Target, a tail fiber assembly protein from Orbaceae: MKYYKDNSNQVYAYCADGSQDEFIPADQVAITEKEALKLVKPQLADIHYQNQSIKNSLFDEASKKISLLQDIIELDMQKSNEEEQLKRWKKYRILLNDIDVTQTKINWPKKPE

Starting design, an 82-residue minibinder: GPPFAAYLDSDDPKELKELFYKYGDGRLAALAGKDPLYSFSLQNRAEDEFEYLDQGASPEKIKFARRLLKEIAKKIEEKLAQ

Structure prediction before any mutation:
Amino acid sequence: MKYYKDNSNQVYAYCADGSQDEFIPADQVAITEKEALKLVKPQLADIHYQNQSIKNSLFDEASKKISLLQDIIELDMQKSNEEEQLKRWKKYRILLNDIDVTQTKINWPKKPE
Amino acid sequence: GPPFAAYLDSDDPKELKELFYKYGDGRLAALAGKDPLYSFSLQNRAEDEFEYLDQGASPEKIKFARRLLKEIAKKIEEKLAQ
């Protein structure tokens, strides 16, 4: 692959054999792989940090919901379907734990109702 | 089932755009752990190529987008096999 950057320092990969050269916009500049890595590393780090922050927040919220529902059930203070809610929140938290925050596209599990 | 590349016989720009976001995007994400520079820089390019495909793209542009999607799929699978 060969690498190019735009004016916003976004990095693009093209086939090195020239078969895709007609798609390279005129305002993109060729860069080396070393230069491409130097640009991409901090961009990926920002994405990973943001994903980790989201995962931590959702995990903490789920843990608080689970703790409260467990207290309600332990003390026999159920008002509705708290045992079903507990199961849904536990499953949700397990799905969160499986999220790989290093991915640039993440499908976050839906919060229980 | 058929290889991912077999789904790419469409000449409908809306379908090609949907195929990228449904299949191409997820395969690029899977590659990110093995080759983050390649995966991220190819994804940036692919998003530019597919973002406006369904907004009056020429037949030539649509054919190139289909070829690009096939090449992305093949390259990703080659990298994942390493």

The site comprised target strands bearing Tyr3 and Val11 to Tyr14, a helical surface including Ala36, Leu37, Val40, Leu44 and Ile47, and flanking residues including Met1, Gln20, Phe23, Thr104 and Lys105. Binder helix 2 made most of the starting contacts, with helix 1 reaching target Lys105 and helix 3 reaching target Gln20 and Phe23. All structures and binding outcomes described here were computed, not measured.

## Trial 1

Predicted binding was reduced after S41I. Binder Ser41, in helix 2, had rested against target Tyr3, Val11, Tyr12 and Ala13, sharing a backbone hydrogen bond with Ala13. A branched side chain may have crowded this close approach, but the variant could not be placed reliably.

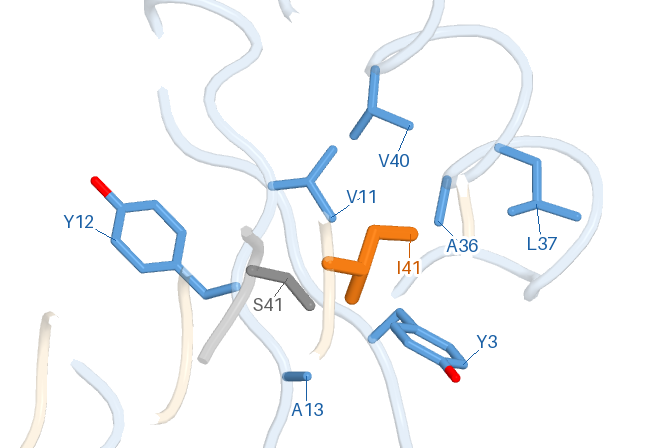
S41I, with the old side chain in gray, the new in orange, and target residues including Tyr3, Val11, Tyr12 and Ala13 in blue. Only one of the repeated predictions is pictured each time, with dashes for its possible hydrogen bonds; some don't hold up in repeat predictions, and the text doesn't count them.

## Trial 2

L37E+Y38H appeared to impair modelled binding severely. In helix 2, binder Leu37 had occupied a largely nonpolar patch formed by target Tyr3, Glu33, Ala36, Leu37 and Val40, while binder Tyr38 had touched target Met1. No dependable pose emerged. Burying a carboxylate there was probably costly, although neither substitution was tested alone.

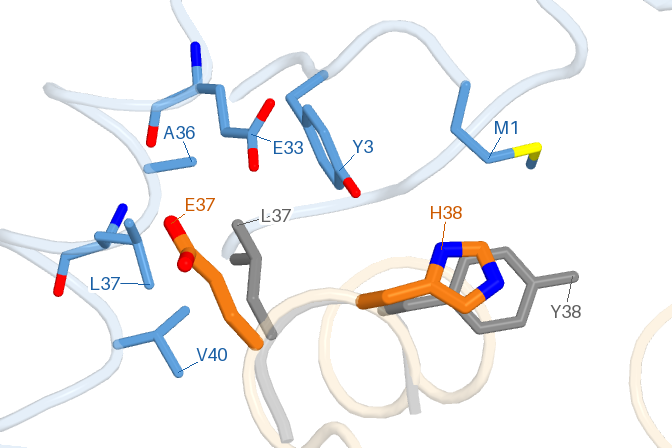
L37E+Y38H laid onto the earlier pose, beside target Met1, Tyr3, Leu37 and Val40.

## Trial 3

With L37D+D48Y on the binder, predicted binding fell far below the running best. An acid again replaced binder Leu37, and tyrosine replaced binder Asp48, the helix 2 residue that had hydrogen-bonded to target Tyr12. The new contacts were uncertain. The result was consistent with the nonpolar patch disfavoring charge, but D48Y may also have contributed.

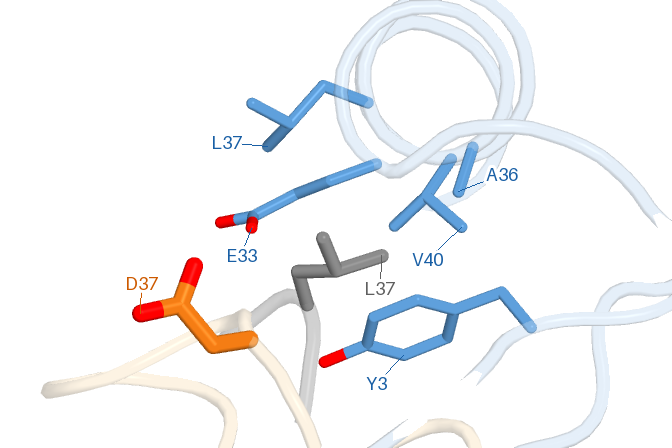
L37D laid onto the earlier pose, among target Tyr3, Glu33, Ala36, Leu37 and Val40.

## Trial 4

Bearing Q43Y+R67N, the binder was expected to bind less strongly. Binder Gln43 in helix 2 had hydrogen-bonded to target Thr104, whereas binder Arg67 in helix 3 had only grazed target Ser19. Tyrosine may have been unable to preserve that bond, but without a reliable pose the cause remained open.

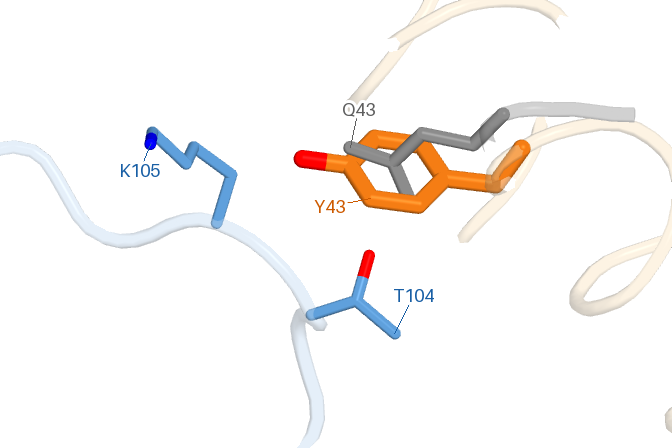
Q43Y beside target Thr104 and Lys105.

## Trial 5

The model suggested that E71S+K75T left affinity higher than before, and both helix 3 substitutions were carried forward. Binder Ser71 kept the glutamate's hydrogen bond to target Gln20 and added contact with target Phe23. Binder Lys75 had lacked a steady partner, whereas threonine touched target Cys15 and also bonded to Gln20.

The pose shifted, and binder Asp25 gained a hydrogen bond to target Asn107 while some packing elsewhere was lost. Short hydroxyl side chains plausibly let helix 3 settle closer, though their separate contributions were unresolved.

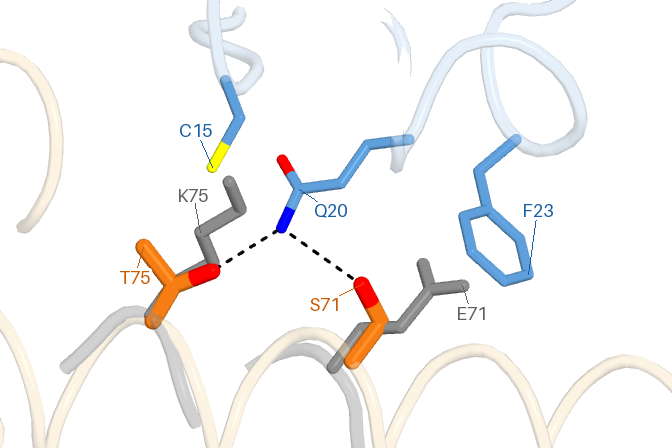
E71S+K75T near target Cys15, Gln20 and Phe23, with the old binder laid onto the new pose.

## Trial 6

The R67F variant was compared with the running best, and its predicted binding was judged far worse. In the shifted pose, binder Arg67 had formed a salt bridge with target Glu22 and leaned on target Phe23. Phenylalanine could not supply that charge pairing, a possible cause of the loss, and its own placement was uncertain.

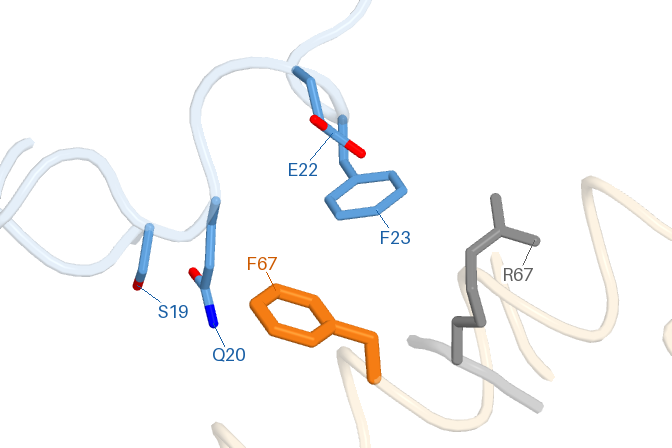
R67F near target Ser19, Gln20, Glu22 and Phe23.

## Trial 7

Computed binding was essentially unchanged after S41I+Q43N, and the pair was not kept. Binder Ile41 gave up serine's hydrogen bond to the target Ala13 backbone but added packing against target Tyr3 and Val11. Binder Asn43 lost glutamine's hydrogen bonds to target Thr104 and the Lys105 backbone, merely touching Lys105. Isoleucine thus seemed better tolerated than in trial 1, perhaps owing to the shifted pose or the accompanying substitution.

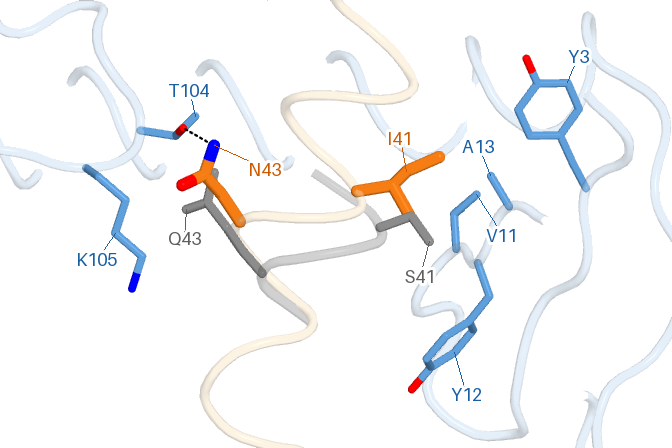
S41I+Q43N with target Tyr3, Val11, Tyr12, Ala13, Thr104 and Lys105.

## Trial 8

R45P appeared to weaken predicted binding greatly. Binder Arg45 had lain against target Tyr12 and Phe23, hydrogen-bonding to Tyr14 and the Phe23 backbone. Proline could not make those bonds and, lacking an amide hydrogen, probably distorted helix 2. The variant yielded no trustworthy pose.

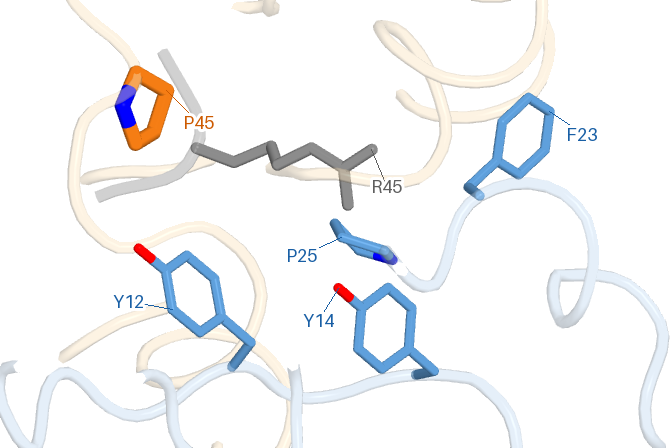
R45P laid onto the earlier pose, near target Tyr12, Tyr14, Phe23 and Pro25.

## Trial 9

T75F on the binder brought modelled binding down relative to the running best. The ring retained contact with target Cys15 and reached target Met1, but lost threonine's hydrogen bond to target Gln20. Binder Arg45 gained contacts, while binder Asp25 and Ser41 lost hydrogen bonds. The gains apparently did not repay the lost polar interactions.

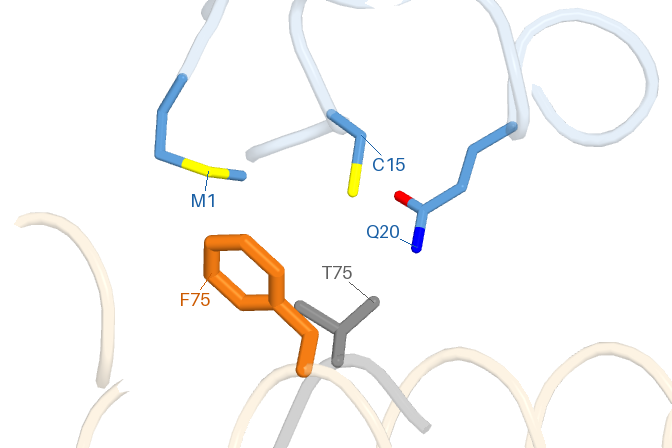
T75F beside target Met1, Cys15 and Gln20.

## Trial 10

Bearing the L68V substitution, the binder was predicted to bind much more strongly, and it became the running best. Both leucine and valine at this helix 3 position touched target Phe23, so the local contact did not explain the gain. The smaller residue may have let helix 2 seat differently: binder Ser41 gained packing with target Tyr3 and Val11, and binder Leu42 with target Ala13, although some other contacts lapsed.

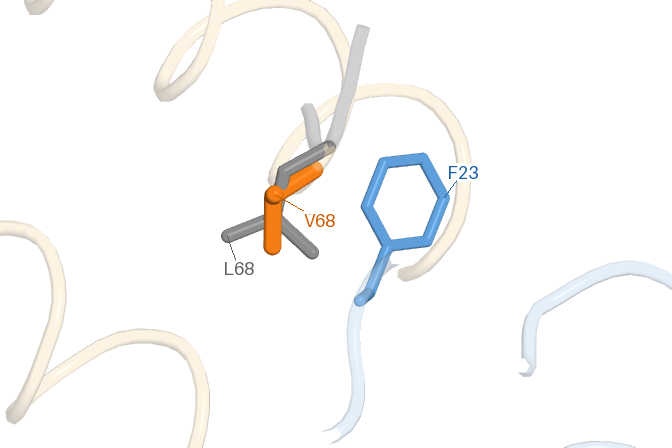
L68V against target Phe23.

## Trial 11

The model suggested that A29T left affinity about where it was, and it was not retained. Binder Ala29, in helix 1, had scarcely reached target Gln103. Threonine made fuller contact, but this apparently peripheral interaction brought no clear benefit.

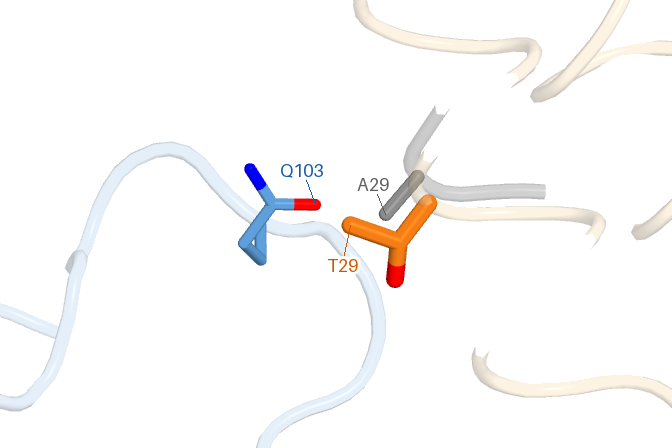
A29T beside target Gln103.

## Trial 12

Set against the running best, the F40R variant was judged worse in predicted binding. Binder Phe40, in helix 2, had spanned target Val40, Leu44, Ile47 and Thr104, of which arginine reached only Val40 and Leu44. A flexible, charged side chain probably covered this mostly hydrophobic surface less well than the ring.

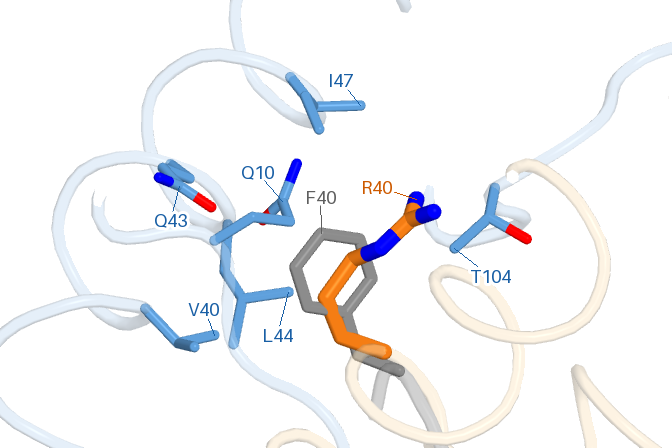
F40R among target residues including Val40, Leu44, Ile47 and Thr104.

## Trial 13

Predicted binding was sharply reduced after A29S+S41M. Binder Ser29 turned a marginal contact with target Gln103 into a hydrogen bond. Binder Met41 kept serine's packing partners and extended to target Val40, but binder Leu37 lost target Tyr3 and Ala36, and binder Leu42 lost target Ala13. Methionine may have displaced its neighbors, although its effect was not isolated.

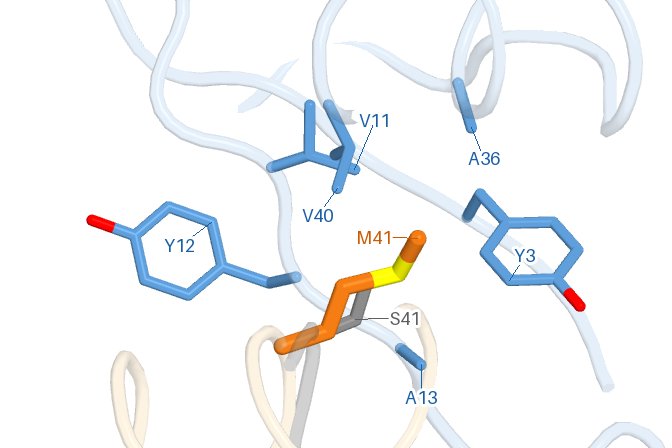
S41M with target Tyr3, Val11, Tyr12, Ala13, Ala36 and Val40.

## Trial 14

A29V appeared to have no appreciable effect on computed binding and was set aside. Like threonine, valine rested against target Gln103 where alanine had only brushed it, again suggesting that extra contact there mattered little.

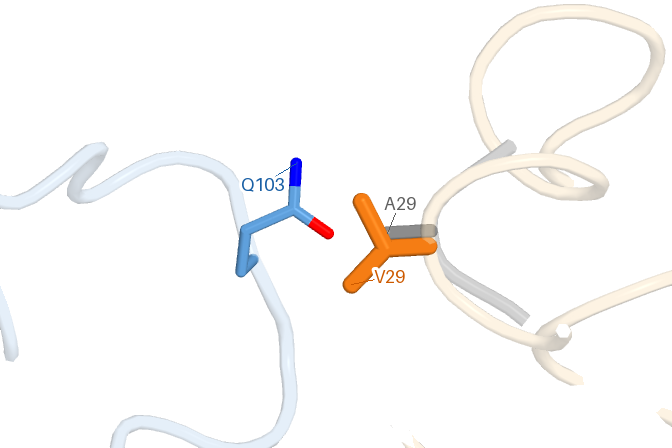
A29V beside target Gln103.

## Trial 15

With S41V on the binder, predicted binding dropped far below the running best. Valine retained serine's contacts with target Val11, Tyr12 and Ala13 but lost Tyr3. Binder Leu37 also parted from target Ala36, and binder Leu42 from target Ala13. Both losses had occurred in trial 13, suggesting that added bulk disturbed neighboring packing in this pose.

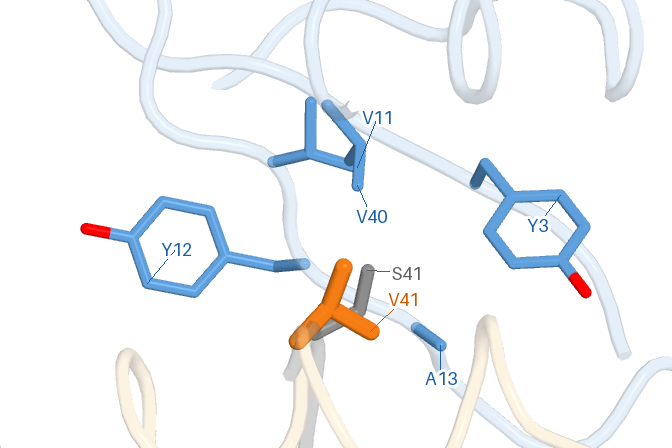
S41V with target Tyr3, Val11, Tyr12, Ala13 and Val40.

## Trial 16

Bearing A29M+F40I, the binder was expected to bind much less strongly. Binder Met29 reached target Lys105, whereas alanine had skimmed target Gln103. Binder Ile40 kept only target Val40, losing the ring's contacts with target Leu44, Ile47 and Thor104. Given trial 12, reduced hydrophobic coverage was the likelier cause, though A29M could not be excluded.

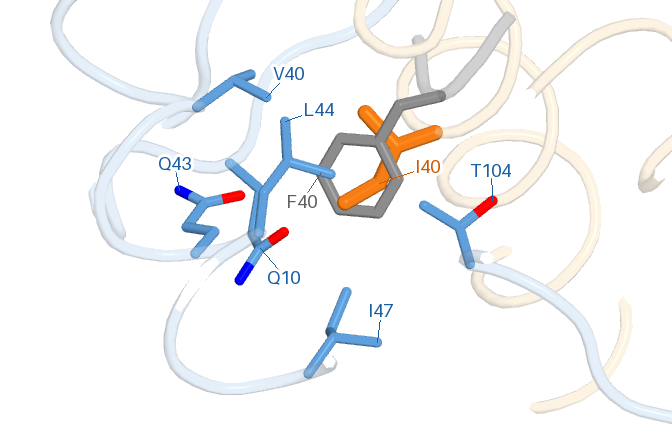
F40I among target residues including Val40, Leu44, Ile47 and Thr104.

## Trial 17

The model suggested that Y38L raised affinity, and it was carried forward. Binder Tyr38 had touched target Met1 and Ala13, and leucine kept only Met1. However, binder Thr75 and Lys79 now also met that methionine, so the smaller side chain may have allowed helix 3 to close around it.

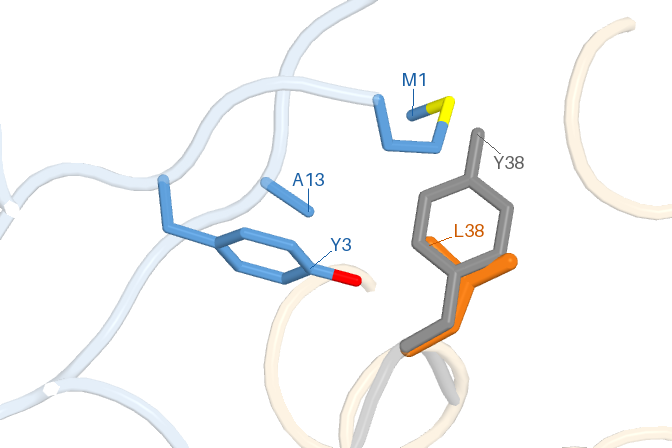
Y38L near target Met1, Tyr3 and Ala13.

## Trial 18

The R45F+R67Y variant was judged about equivalent to the running best in predicted binding and was not adopted. Binder Phe45 lost arginine's hydrogen bonds to target Ala13 and Gln20 and its contact with Tyr12, lying against target Tyr14 and Phe23. Binder Tyr67 kept target Phe23 but lost the salt bridge to Glu22, and binder Asp48 lost its bond to target Tyr12.

Aromatic packing may have compensated, together with new hydrogen bonds from binder Ser41 and Ser71 and relief of the like-charge approach between binder Asp48 and target Asp6.

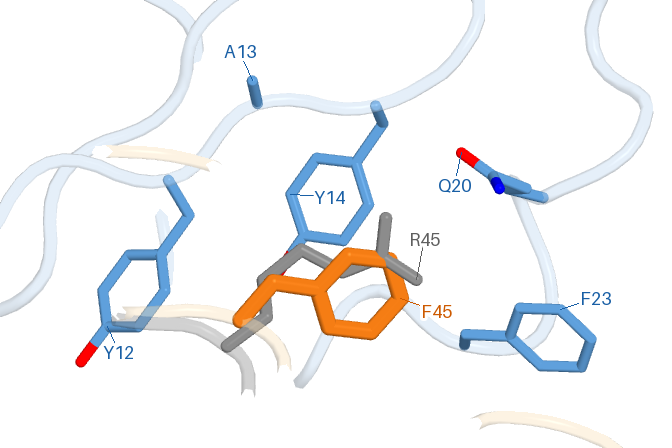
R45F with target Tyr12, Ala13, Tyr14, Gln20 and Phe23.

## Final design and site preferences

The overall best design carried L68V+E71S+K75T in helix 3 and Y38L in helix 2, and its predicted binding was far better than that of the starting design.

Final sequence: GPPFAAYLDSDDPKELKELFYKYGDGRLAALAGKDPLLSFSLQNRAEDEFEYLDQGASPEKIKFARRVLKSIAKTIEEKLAQ

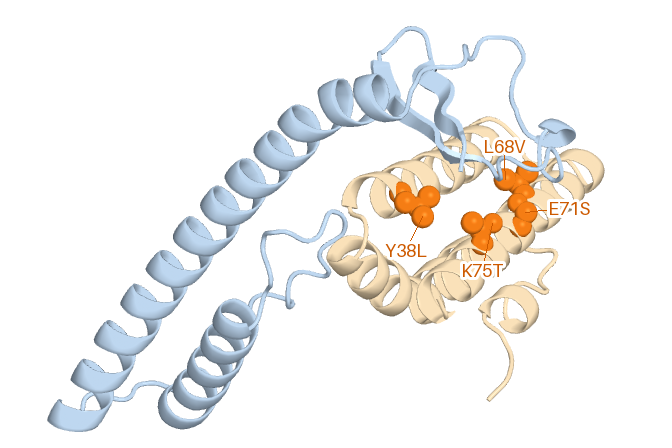
The whole final complex, with the target in pale blue, the binder in pale orange, and side chains differing from the start as orange spheres.

The predictions favored a hydrophobic center on binder helix 2: Leu37 against target Tyr3 and the adjoining helical patch, Phe40 spanning target Val40, Leu44 and Ile47, and leucine rather than tyrosine at position 38 beside target Met1. A small serine at binder position 41 suited the target strands. Polar contacts surrounded this center, pairing binder Asp25 with target Lys105, binder Gln43 with target Thr104, and binder Asn44, Arg45 and Asp48 with the strands. On helix 3, the predictions favored compact side chains, with binder Val68 and Ser71 against target Phe23 and binder Thr75 hydrogen-bonded to target Gln20.

The predictions disfavored binder variants with an acid at position 37, loss of the ring at 40, proline at 45 or phenylalanine at 75, and those with larger residues at 41 were at best neutral. Binder Arg67, paired with target Glu22, was strongly preferred to phenylalanine, although joint aromatic replacement at positions 45 and 67 was tolerated. Modest enlargement at binder position 29 offered no predicted advantage.